The target was tetratricopeptide repeat protein 32 from Calidris pygmaea, possibly a single domain of it.

Target sequence: LEESNEEEEEEEDYEKEEEWIGFSQQWDAVQAFTEAVKLNPREHRLFGNRSYCYEKLQRYEEALRDAEMSLRLQPGWPKGFFRKGKALRGLKRYAEAARTFEELLRLDSANAEASAQLEACRALLRVSPWPCHPQPCHPWLLPCGV

Starting binder sequence: SSSVEKQLAGLLIRLIRAADDSDDSDDDDDDDSDIDDIFEELEQILKKNAGSKEDQKSVIKIAIAILAAFKVMRSN

Here is the predicted structure of the unmutated complex.
């Protein structure tokens, strides 16, 4: 009758539960901010915080939507631009992300995180167009299908 | 229910404002007291709604969501 070692499974599941709780907590945070938006729909920090949660969940379109709403409510908010740039980068829209981080830097020119993000987006632009759009003629490579 | 959900959403808005003020505080001794008051009120709501198993589970999940939202605000 003592077939299962449920106590040992509970301890091994302890680490899995902590990781799941952390992921579930990000979704719970989204729900909490959503309920708070119903009570105060003009508080831009609610949308900025929800955008952060969506970005951590890799829900980049939702993150972008909320970042843009935060900027509609508070147009000069540097954190709103940062959230928008991160969401655009997650969507691989690197040119738009770079322009967004440039706008942040006009508002807060000493922001080291924004400068690092801008440099990263510019580097990704140089690499992304080349792998996705290979040149048909290389001196040492044959074009495909030719 | 919906009344409890509104009370908890109101507490979250108070947490957002208290957490935002603590970033700049040389003068903000009140922020620690306000946050303690908010969590104390959350505890009272949980005790009042500990009647049924479903109500307990729902209220506990919302309390965990508020704590997660607070952690997000502190990481921001």
């Amino acid at each position: 009758l003592e077939e299962s070692n449920e106590e040992e499974e509970e301890e091994e599941d302890y680490e899995k539960e902590e990781e799941w709780i952390g992921f579930s907590q990000q979704w719970d945070a989204v729900q909490a901010f959503t309920e708070a938006v119903k009570l105060n729909p003009r508080e831009h920090r609610l949308f900025g915080n929800r955008s952060y949660c969506y970005e951590k969940l890799q829900r980049y379109e939702e993150a972008l939507r909320d970042a843009e709403m935060s900027l509609r409510l508070q147009p000069g908010w540097p954190k709103g631009f940062f959230r928008k740039g991160k969401a655009l980068r997650g969507l691989k829209r690197y040119a738009e992300a770079a322009r967004t981080f440039e706008e942040l830097l006009r508002l807060d020119s000493a922001n080291a995180e924004a400068s690092a993000q801008l440099e990263a987006c510019r580097a990704l632009l140089r690499v992304s167009p080349w792998p996705c759009h290979p040149q048909p003629c290389h001196p040492w490579l044959l074009p495909c299908g030719v | 229910s919906s009344s409890v959900e509104k009370q908890l959403a109101g507490l979250l808005i108070r947490l957002i404002r208290a957490a935002d003020d603590s970033d700049d505080s040389d003068d903000d001794d009140d922020d620690d007291s306000d946050i303690d008051d908010i969590f104390e009120e959350l505890e009272q709501i949980l005790k009042k709604n500990a009647g049924s198993k479903e109500d307990q589970k729902s209220v506990i999940k919302i309390a965990i969501a508020i704590l997660a939202a607070f952690k997000v605000m502190r990481s921001n």

All structures and binding effects described here were computed, not measured by experiment.

## Variant 1: position 65

With threonine in place of Ala65, the binder was predicted to bind more loosely. Ala65, in the binder's third helix, had rested against the target's Asp28, and the variant could not be placed reliably on the target. Threonine branches close to the backbone, which may have crowded the site or strained the helix. The starting sequence remained the working design.

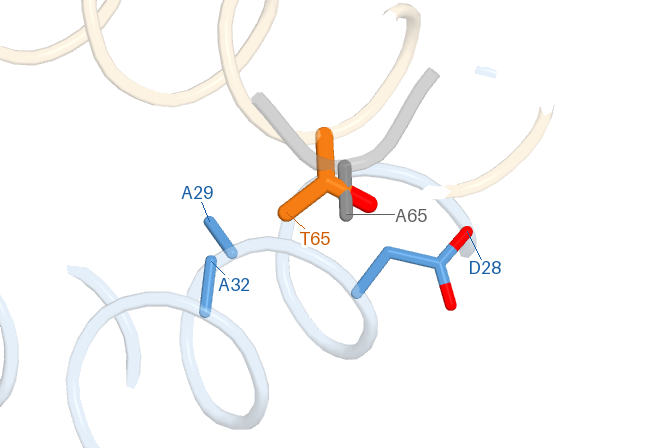
Threonine (orange) in place of Ala65 (gray), with the target's Asp28, Ala29 and Ala32 (blue). Each close-up shows one of several predicted models, with close polar atoms joined by dashes; the text goes by what most predictions agree on, which may be fewer bonds.

## Variant 2: position 76

Arginine in place of Asn76 underperformed the working design in predicted binding. The binder's terminal asparagine had formed hydrogen bonds with the target's Asn49 and Arg83. No dependable complex emerged with arginine, perhaps because it was too long for those bonds and brought positive charge toward Arg83. Asparagine stayed.

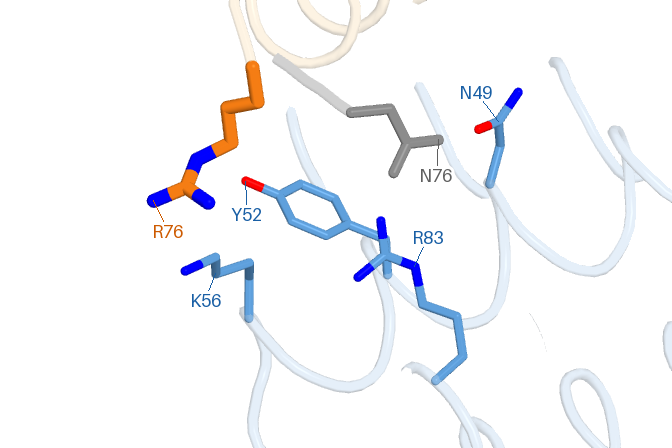
Arginine in place of Asn76, overlaid on the earlier pose, near the target's Asn49, Tyr52 and Arg83.

## Variant 3: positions 12 and 72

Given phenylalanine in place of Leu12 and glutamine in place of Val72, the complex was expected to be less stable. Leu12, in the first helix, had packed against the target's Ala32, Phe33 and Ala36, and Val72 against its Tyr52 and Cys53. The variant's position on the target was uncertain. Either a bulky ring or a polar amide could have disturbed these largely nonpolar contacts, and both were dropped.

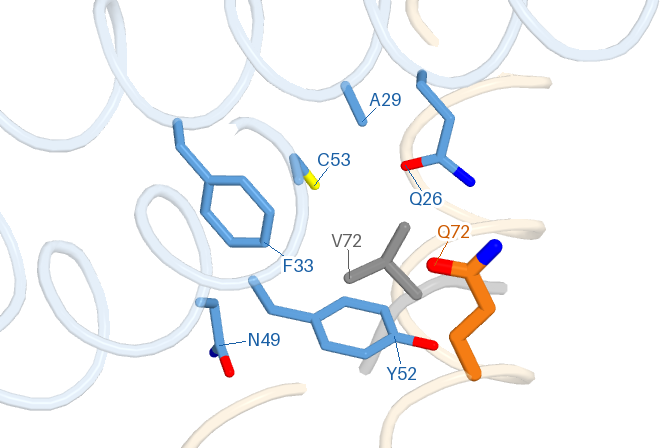
Glutamine in place of Val72, with the target's Phe33, Tyr52 and Cys53.

## Variant 4: position 69

Glutamate in place of Ala69 brought a predicted loss of affinity. The alanine's methyl group had lain against the target's Ala29 and Phe33, and without it no convincing arrangement was found. A larger, charged side chain probably lacked both room and a partner on this hydrophobic patch. The change was discarded.

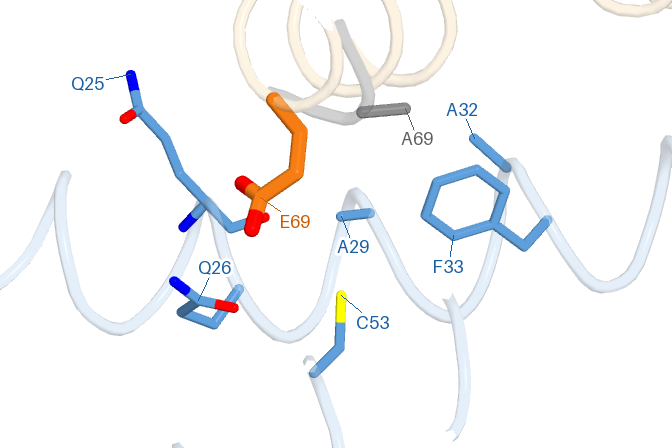
Glutamate in place of Ala69, overlaid on the earlier pose, near the target's Ala29 and Phe33.

## Variant 5: positions 12, 13 and 65

Methionine in place of Leu12, tryptophan in place of Ile13 and arginine in place of Ala65 were together about neutral for predicted binding. Met12 kept the target's Ala32 but lost Phe33 and Ala36, while Trp13 exchanged Ala36 for Asn40. Arg65 reached Gln31 as well as Asp28, and the binder's Glu5 no longer sat near the like-charged Glu35 of the target. Gains and losses may have cancelled, and the working design stood.

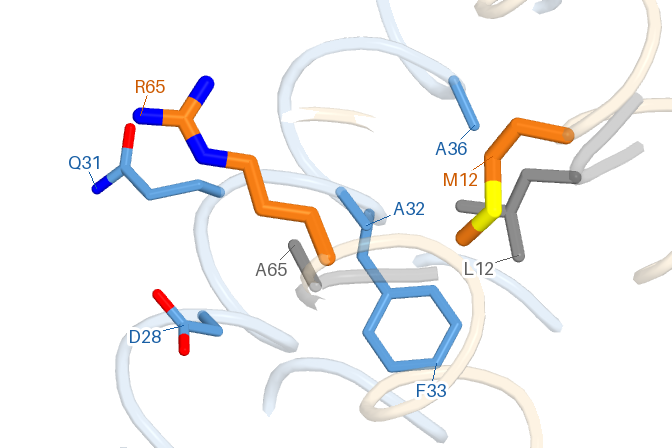
Arginine in place of Ala65 and methionine in place of Leu12, with the target's Asp28, Gln31, Ala32 and Phe33.

## Variant 6: position 68

When lysine was introduced in place of Ala68, the prediction was looser binding. Ala68 had packed against the target's Gln25, whereas the lysine variant had no well-defined placement. The third helix may have lain too close to the target here to admit a long side chain. Alanine was retained.

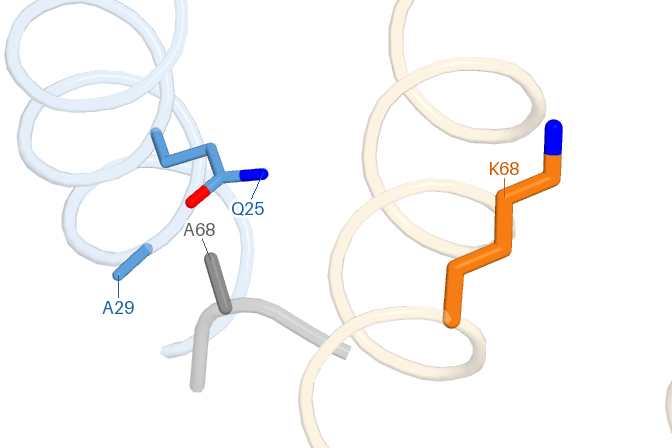
Lysine in place of Ala68, overlaid on the earlier pose, near the target's Gln25 and Ala29.

## Variant 7: position 73

With arginine in place of Met73, the binder was expected to hold the target less tightly. Methionine had supplied a flexible, nonpolar surface to the target's Phe33. Arginine gave no trustworthy complex, plausibly because its charged tip would have had to give up water beside that ring. It was not adopted.

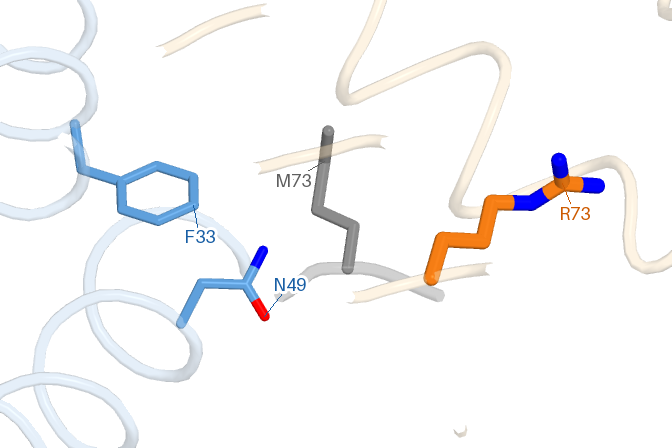
Arginine in place of Met73, overlaid on the earlier pose, near the target's Phe33 and Asn49.

## Variant 8: position 42

Isoleucine in place of Leu42 outperformed the working design in predicted binding and was carried forward. Neither residue, in the binder's second helix, made lasting contact with the target, so the contacts did not explain the gain. Altered packing within the binder was one possibility.

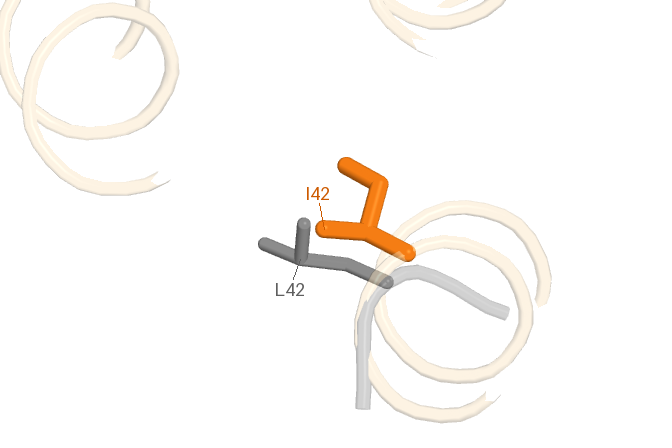
Isoleucine in place of Leu42, with no target residue close enough to be drawn.

## Variant 9: positions 65 and 75

Given glutamine in place of both Ala65 and Ser75, the complex was predicted to be more stable. Gln65 added the target's Gln31 to the existing contact with Asp28. Ser75 had only grazed the target's Tyr52, and Gln75 brushed Ile21 too. The binder's Ala68 also gained contact with the target's Asp28, and Val72 with Ala29, suggesting a better-seated third helix. The pair entered the working design with their separate contributions unknown.

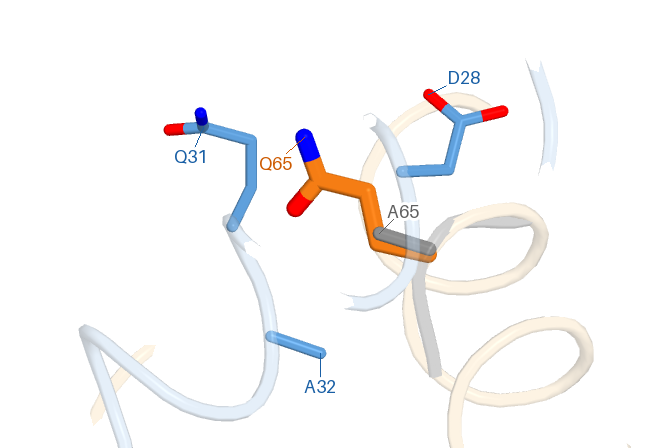
Glutamine in place of Ala65, with the target's Asp28, Gln31 and Ala32.

## Variant 10: position 46

Isoleucine in place of the binder's Leu46 left predicted affinity about level. This second-helix position had no regular contact with the target before or after. The binder's Leu12 picked up a contact with the target's Ala36, to no evident benefit, and the working design was unchanged.

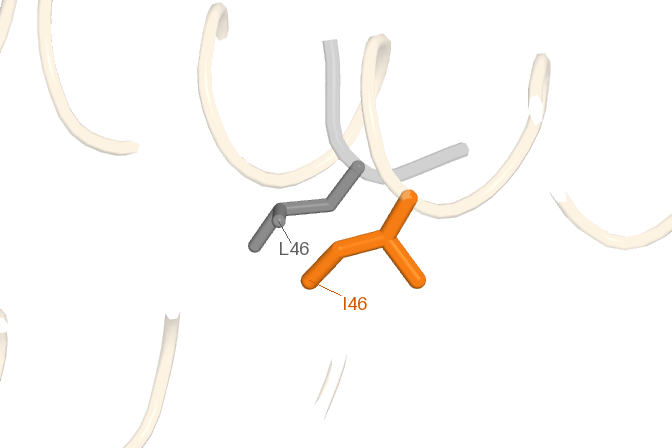
Isoleucine in place of the binder's Leu46, with no target residue close enough to be drawn.

## Variant 11: positions 20, 68 and 69

Asparagine in place of Asp20, phenylalanine in place of Ala68 and valine in place of Ala69 amounted to a large predicted loss for binding. Asp20 had formed a salt bridge with the target's Arg45, while the alanines had fitted against its Gln25, Asp28, Ala29 and Phe33. No credible complex remained. Both the missing charge and the added bulk were plausible causes, and all three changes were set aside.

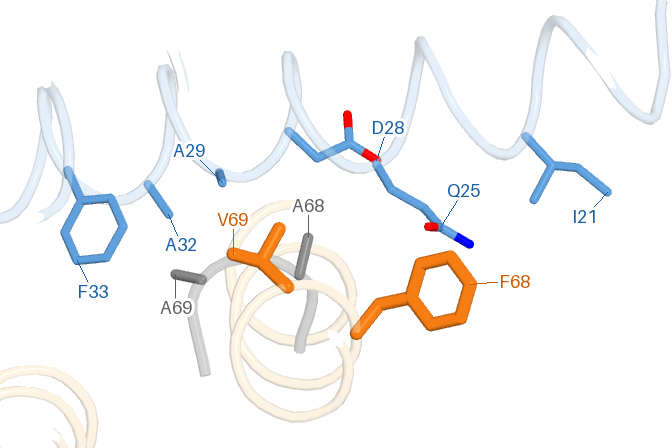
Phenylalanine in place of Ala68 and valine in place of Ala69, with the target's Gln25, Asp28, Ala29 and Phe33.

## Variant 12: position 68

When serine was introduced in place of Ala68, looser binding was predicted. Serine touched the same target residues, Gln25, Asp28 and Ala29, but the binder's Val72 lost contact with Ala29. Small size was apparently not enough: alanine's nonpolar surface or stronger preference for helices may also have mattered. Alanine stayed.

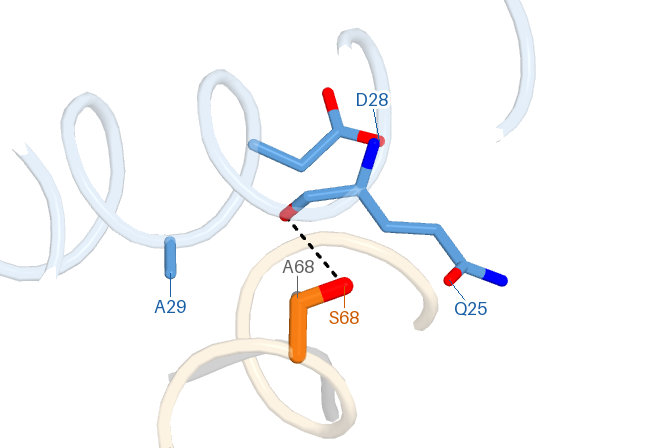
Serine in place of Ala68, with the target's Gln25, Asp28 and Ala29.

## Variant 13: position 60

With asparagine in place of Ile60, the binder was predicted to bind more tightly. Although in the third helix, neither side chain consistently touched the target, and the contacts offered no explanation. Asn60 joined the working design.

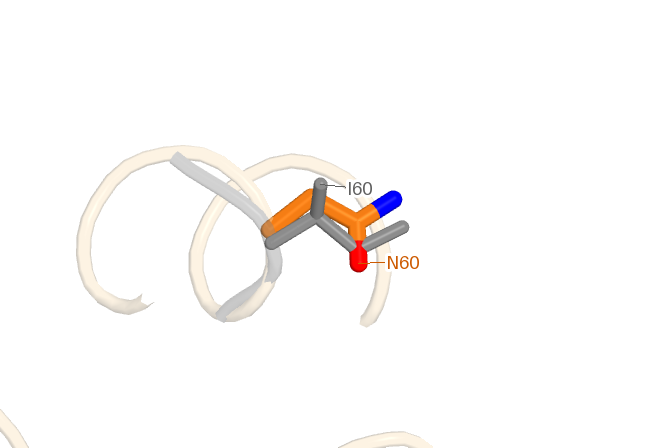
Asparagine in place of Ile60, with the old binder overlaid on the new pose and no target residue close enough to be drawn.

## Variant 14: positions 13 and 69

Tyrosine in place of Ile13 and methionine in place of Ala69 fell far short of the working design in predicted binding. Ile13 had contacted the target's Ala36, Leu39 and Asn40, but tyrosine kept only Leu39. Met69 held Phe33 while exchanging Ala29 for Ala32. The binder shifted, bringing its Asp20 near the like-charged Glu43 of the target. One or both larger side chains had probably pushed it out of register, and neither was kept.

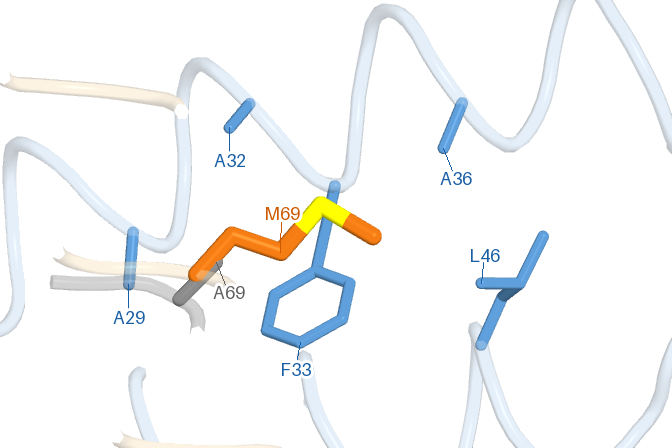
Methionine in place of Ala69, with the target's Ala29, Ala32 and Phe33.

## Variant 15: positions 16 and 70

Given valine in place of Ile16 and tyrosine in place of Phe70, the complex was expected to be more stable. Valine preserved packing against the target's Arg45 and Leu46, while position 70 stayed out of regular contact. The binder's Asp20 gained a salt bridge to the target's Lys79, and Ala9 left the target's Glu35 and Ala36. The first helix may have settled differently, though neither change could be credited alone. Both were carried forward.

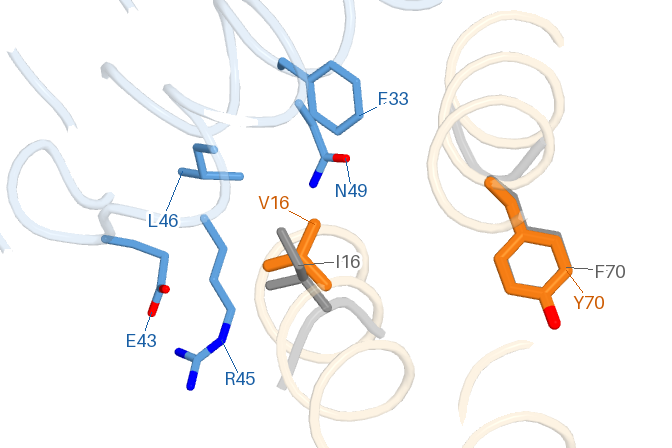
Valine in place of Ile16 and tyrosine in place of Phe70, with the target's Phe33, Arg45 and Leu46.

## Variant 16: positions 5, 23 and 46

Leucine in place of Glu5, glutamine in place of Asp23 and isoleucine in place of the binder's Leu46 gave roughly unchanged predicted affinity. None of the old residues had been in steady contact with the target. Leu5 now packed against its Glu35 and Gln23 hydrogen-bonded to its Lys79, while Ile46 remained apart and the binder's Val72 lost the target's Ala29. The new contacts brought no net advantage, and the set was not adopted.

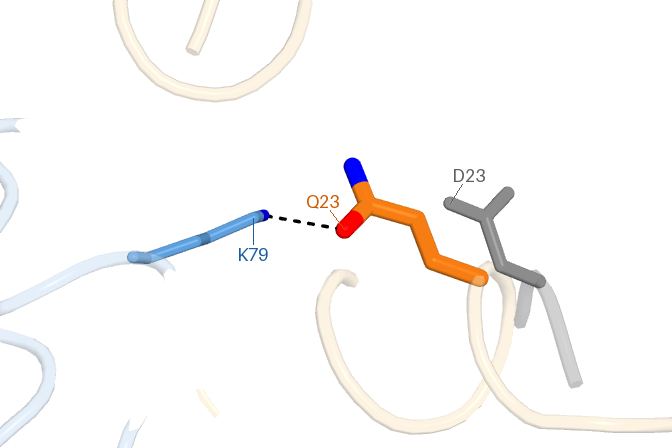
Glutamine in place of Asp23, with the target's Lys79.

## Variant 17: position 65

Histidine in place of Gln65 was a predicted loss for binding. Both residues contacted the target's Asp28, Gln31 and Ala32. Farther along the helix, however, the binder's Lys71 and Gln75 lost the target's Ile21, and Gln75 lost a hydrogen bond to the backbone of Glu19. Like threonine's branch, the rigid ring may have fitted less easily than a flexible chain. Glutamine remained.

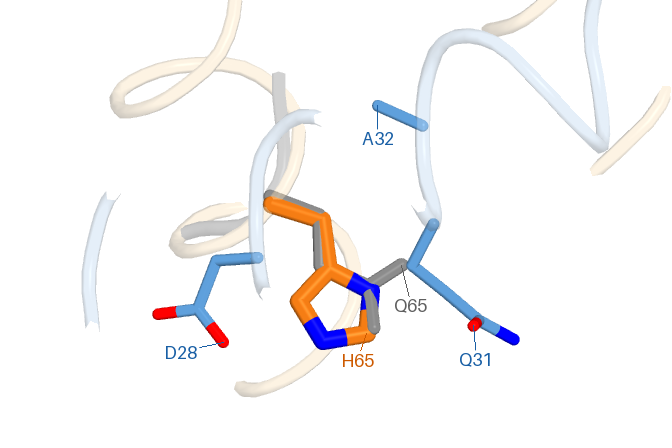
Histidine in place of Gln65, with the target's Asp28, Gln31 and Ala32.

## Variant 18: positions 16 and 69

When alanine was introduced in place of Val16 and glycine in place of Ala69, much looser binding was predicted. Packing at position 16 against the target's Arg45 and Leu46 dwindled to a light touch, as did packing at position 69 against Ala29 and Phe33. The binder's Leu12 also lost the target's Ala36. The smaller residues probably left gaps, and glycine may have weakened the helix. Both changes were discarded.

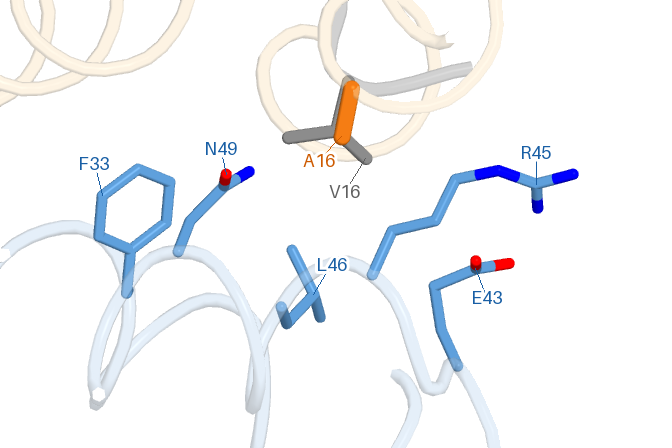
Alanine in place of Val16, with the target's Arg45, Leu46 and Asn49.

## Variant 19: positions 3, 46 and 74

With proline in place of Ser3, isoleucine in place of the binder's Leu46 and leucine in place of Arg74, the binder was predicted to bind more tightly. None of these positions steadily touched the target before or after. Some contacts even disappeared, including the salt bridge from the binder's Asp20 to the target's Lys79, so the interface did not account for the gain. Ile46 had been about neutral alone, hinting at the other changes or the combination. All three were kept.

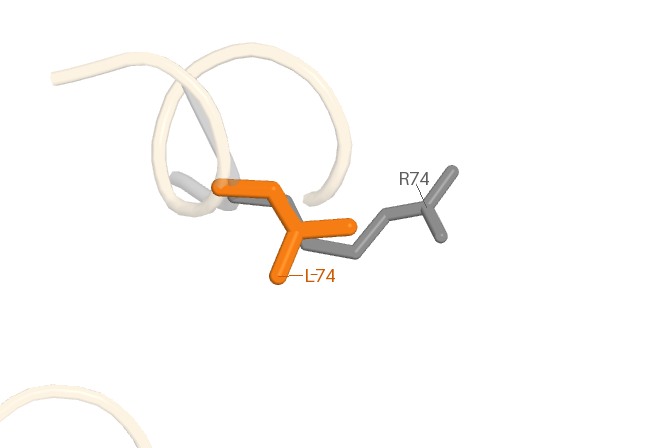
Leucine in place of Arg74, with no target residue close enough to be drawn.

## What the predictions favored

Variant 19 was the best design overall, with a confidently modelled interface and far better predicted binding than the start. It carried Pro3, Val16, Ile42, Ile46, Asn60, Gln65, Tyr70, Leu74 and Gln75.

Final binder sequence: SSPVEKQLAGLLIRLVRAADDSDDSDDDDDDDSDIDDIFEEIEQIIKKNAGSKEDQKSVNKIAIQILAAYKVMLQN

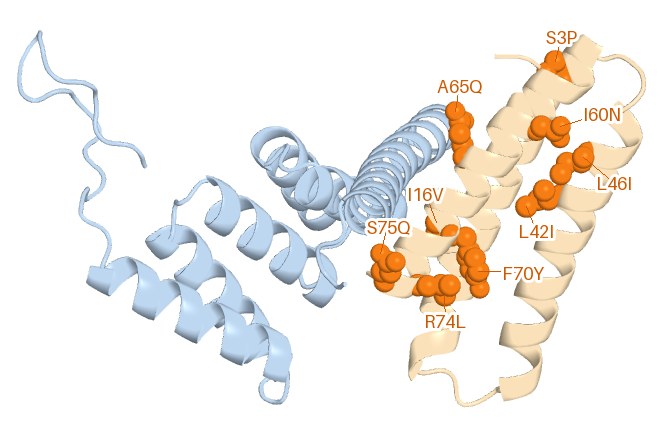
The whole final complex, with the target in pale blue, the binder in pale orange and side chains that differ from the start as orange spheres.

The predictions favored a close nonpolar fit around the target's Phe33, made by the binder's Leu12, Ala69, Val72 and Met73. Beside it, Ile13 covered the target's Ala36 and Leu39, and Val16 its Arg45 and Leu46. Medium-sized aliphatic residues suited the first helix, while alanine was preferred to every alternative tried at positions 68 and 69, although several were tried only in combination.

Polar residues completed the interface. The binder's Arg17, Asp20 and Asp23 formed salt bridges with the target's Glu43, Arg45 and Lys79, respectively. Gln75 hydrogen-bonded to the target's Tyr52, and Asn76 to its Asn49 and Arg83. Position 65, beside the target's Asp28, appeared to accept long, flexible polar side chains better than threonine or histidine.

Several predicted gains came from positions outside the interface, and added contacts did not always help. Above all, the predictions argued against charge at positions 69 and 73, arginine at position 76, and either crowding or hollowing out the close fit against the target's Ala29 and Phe33.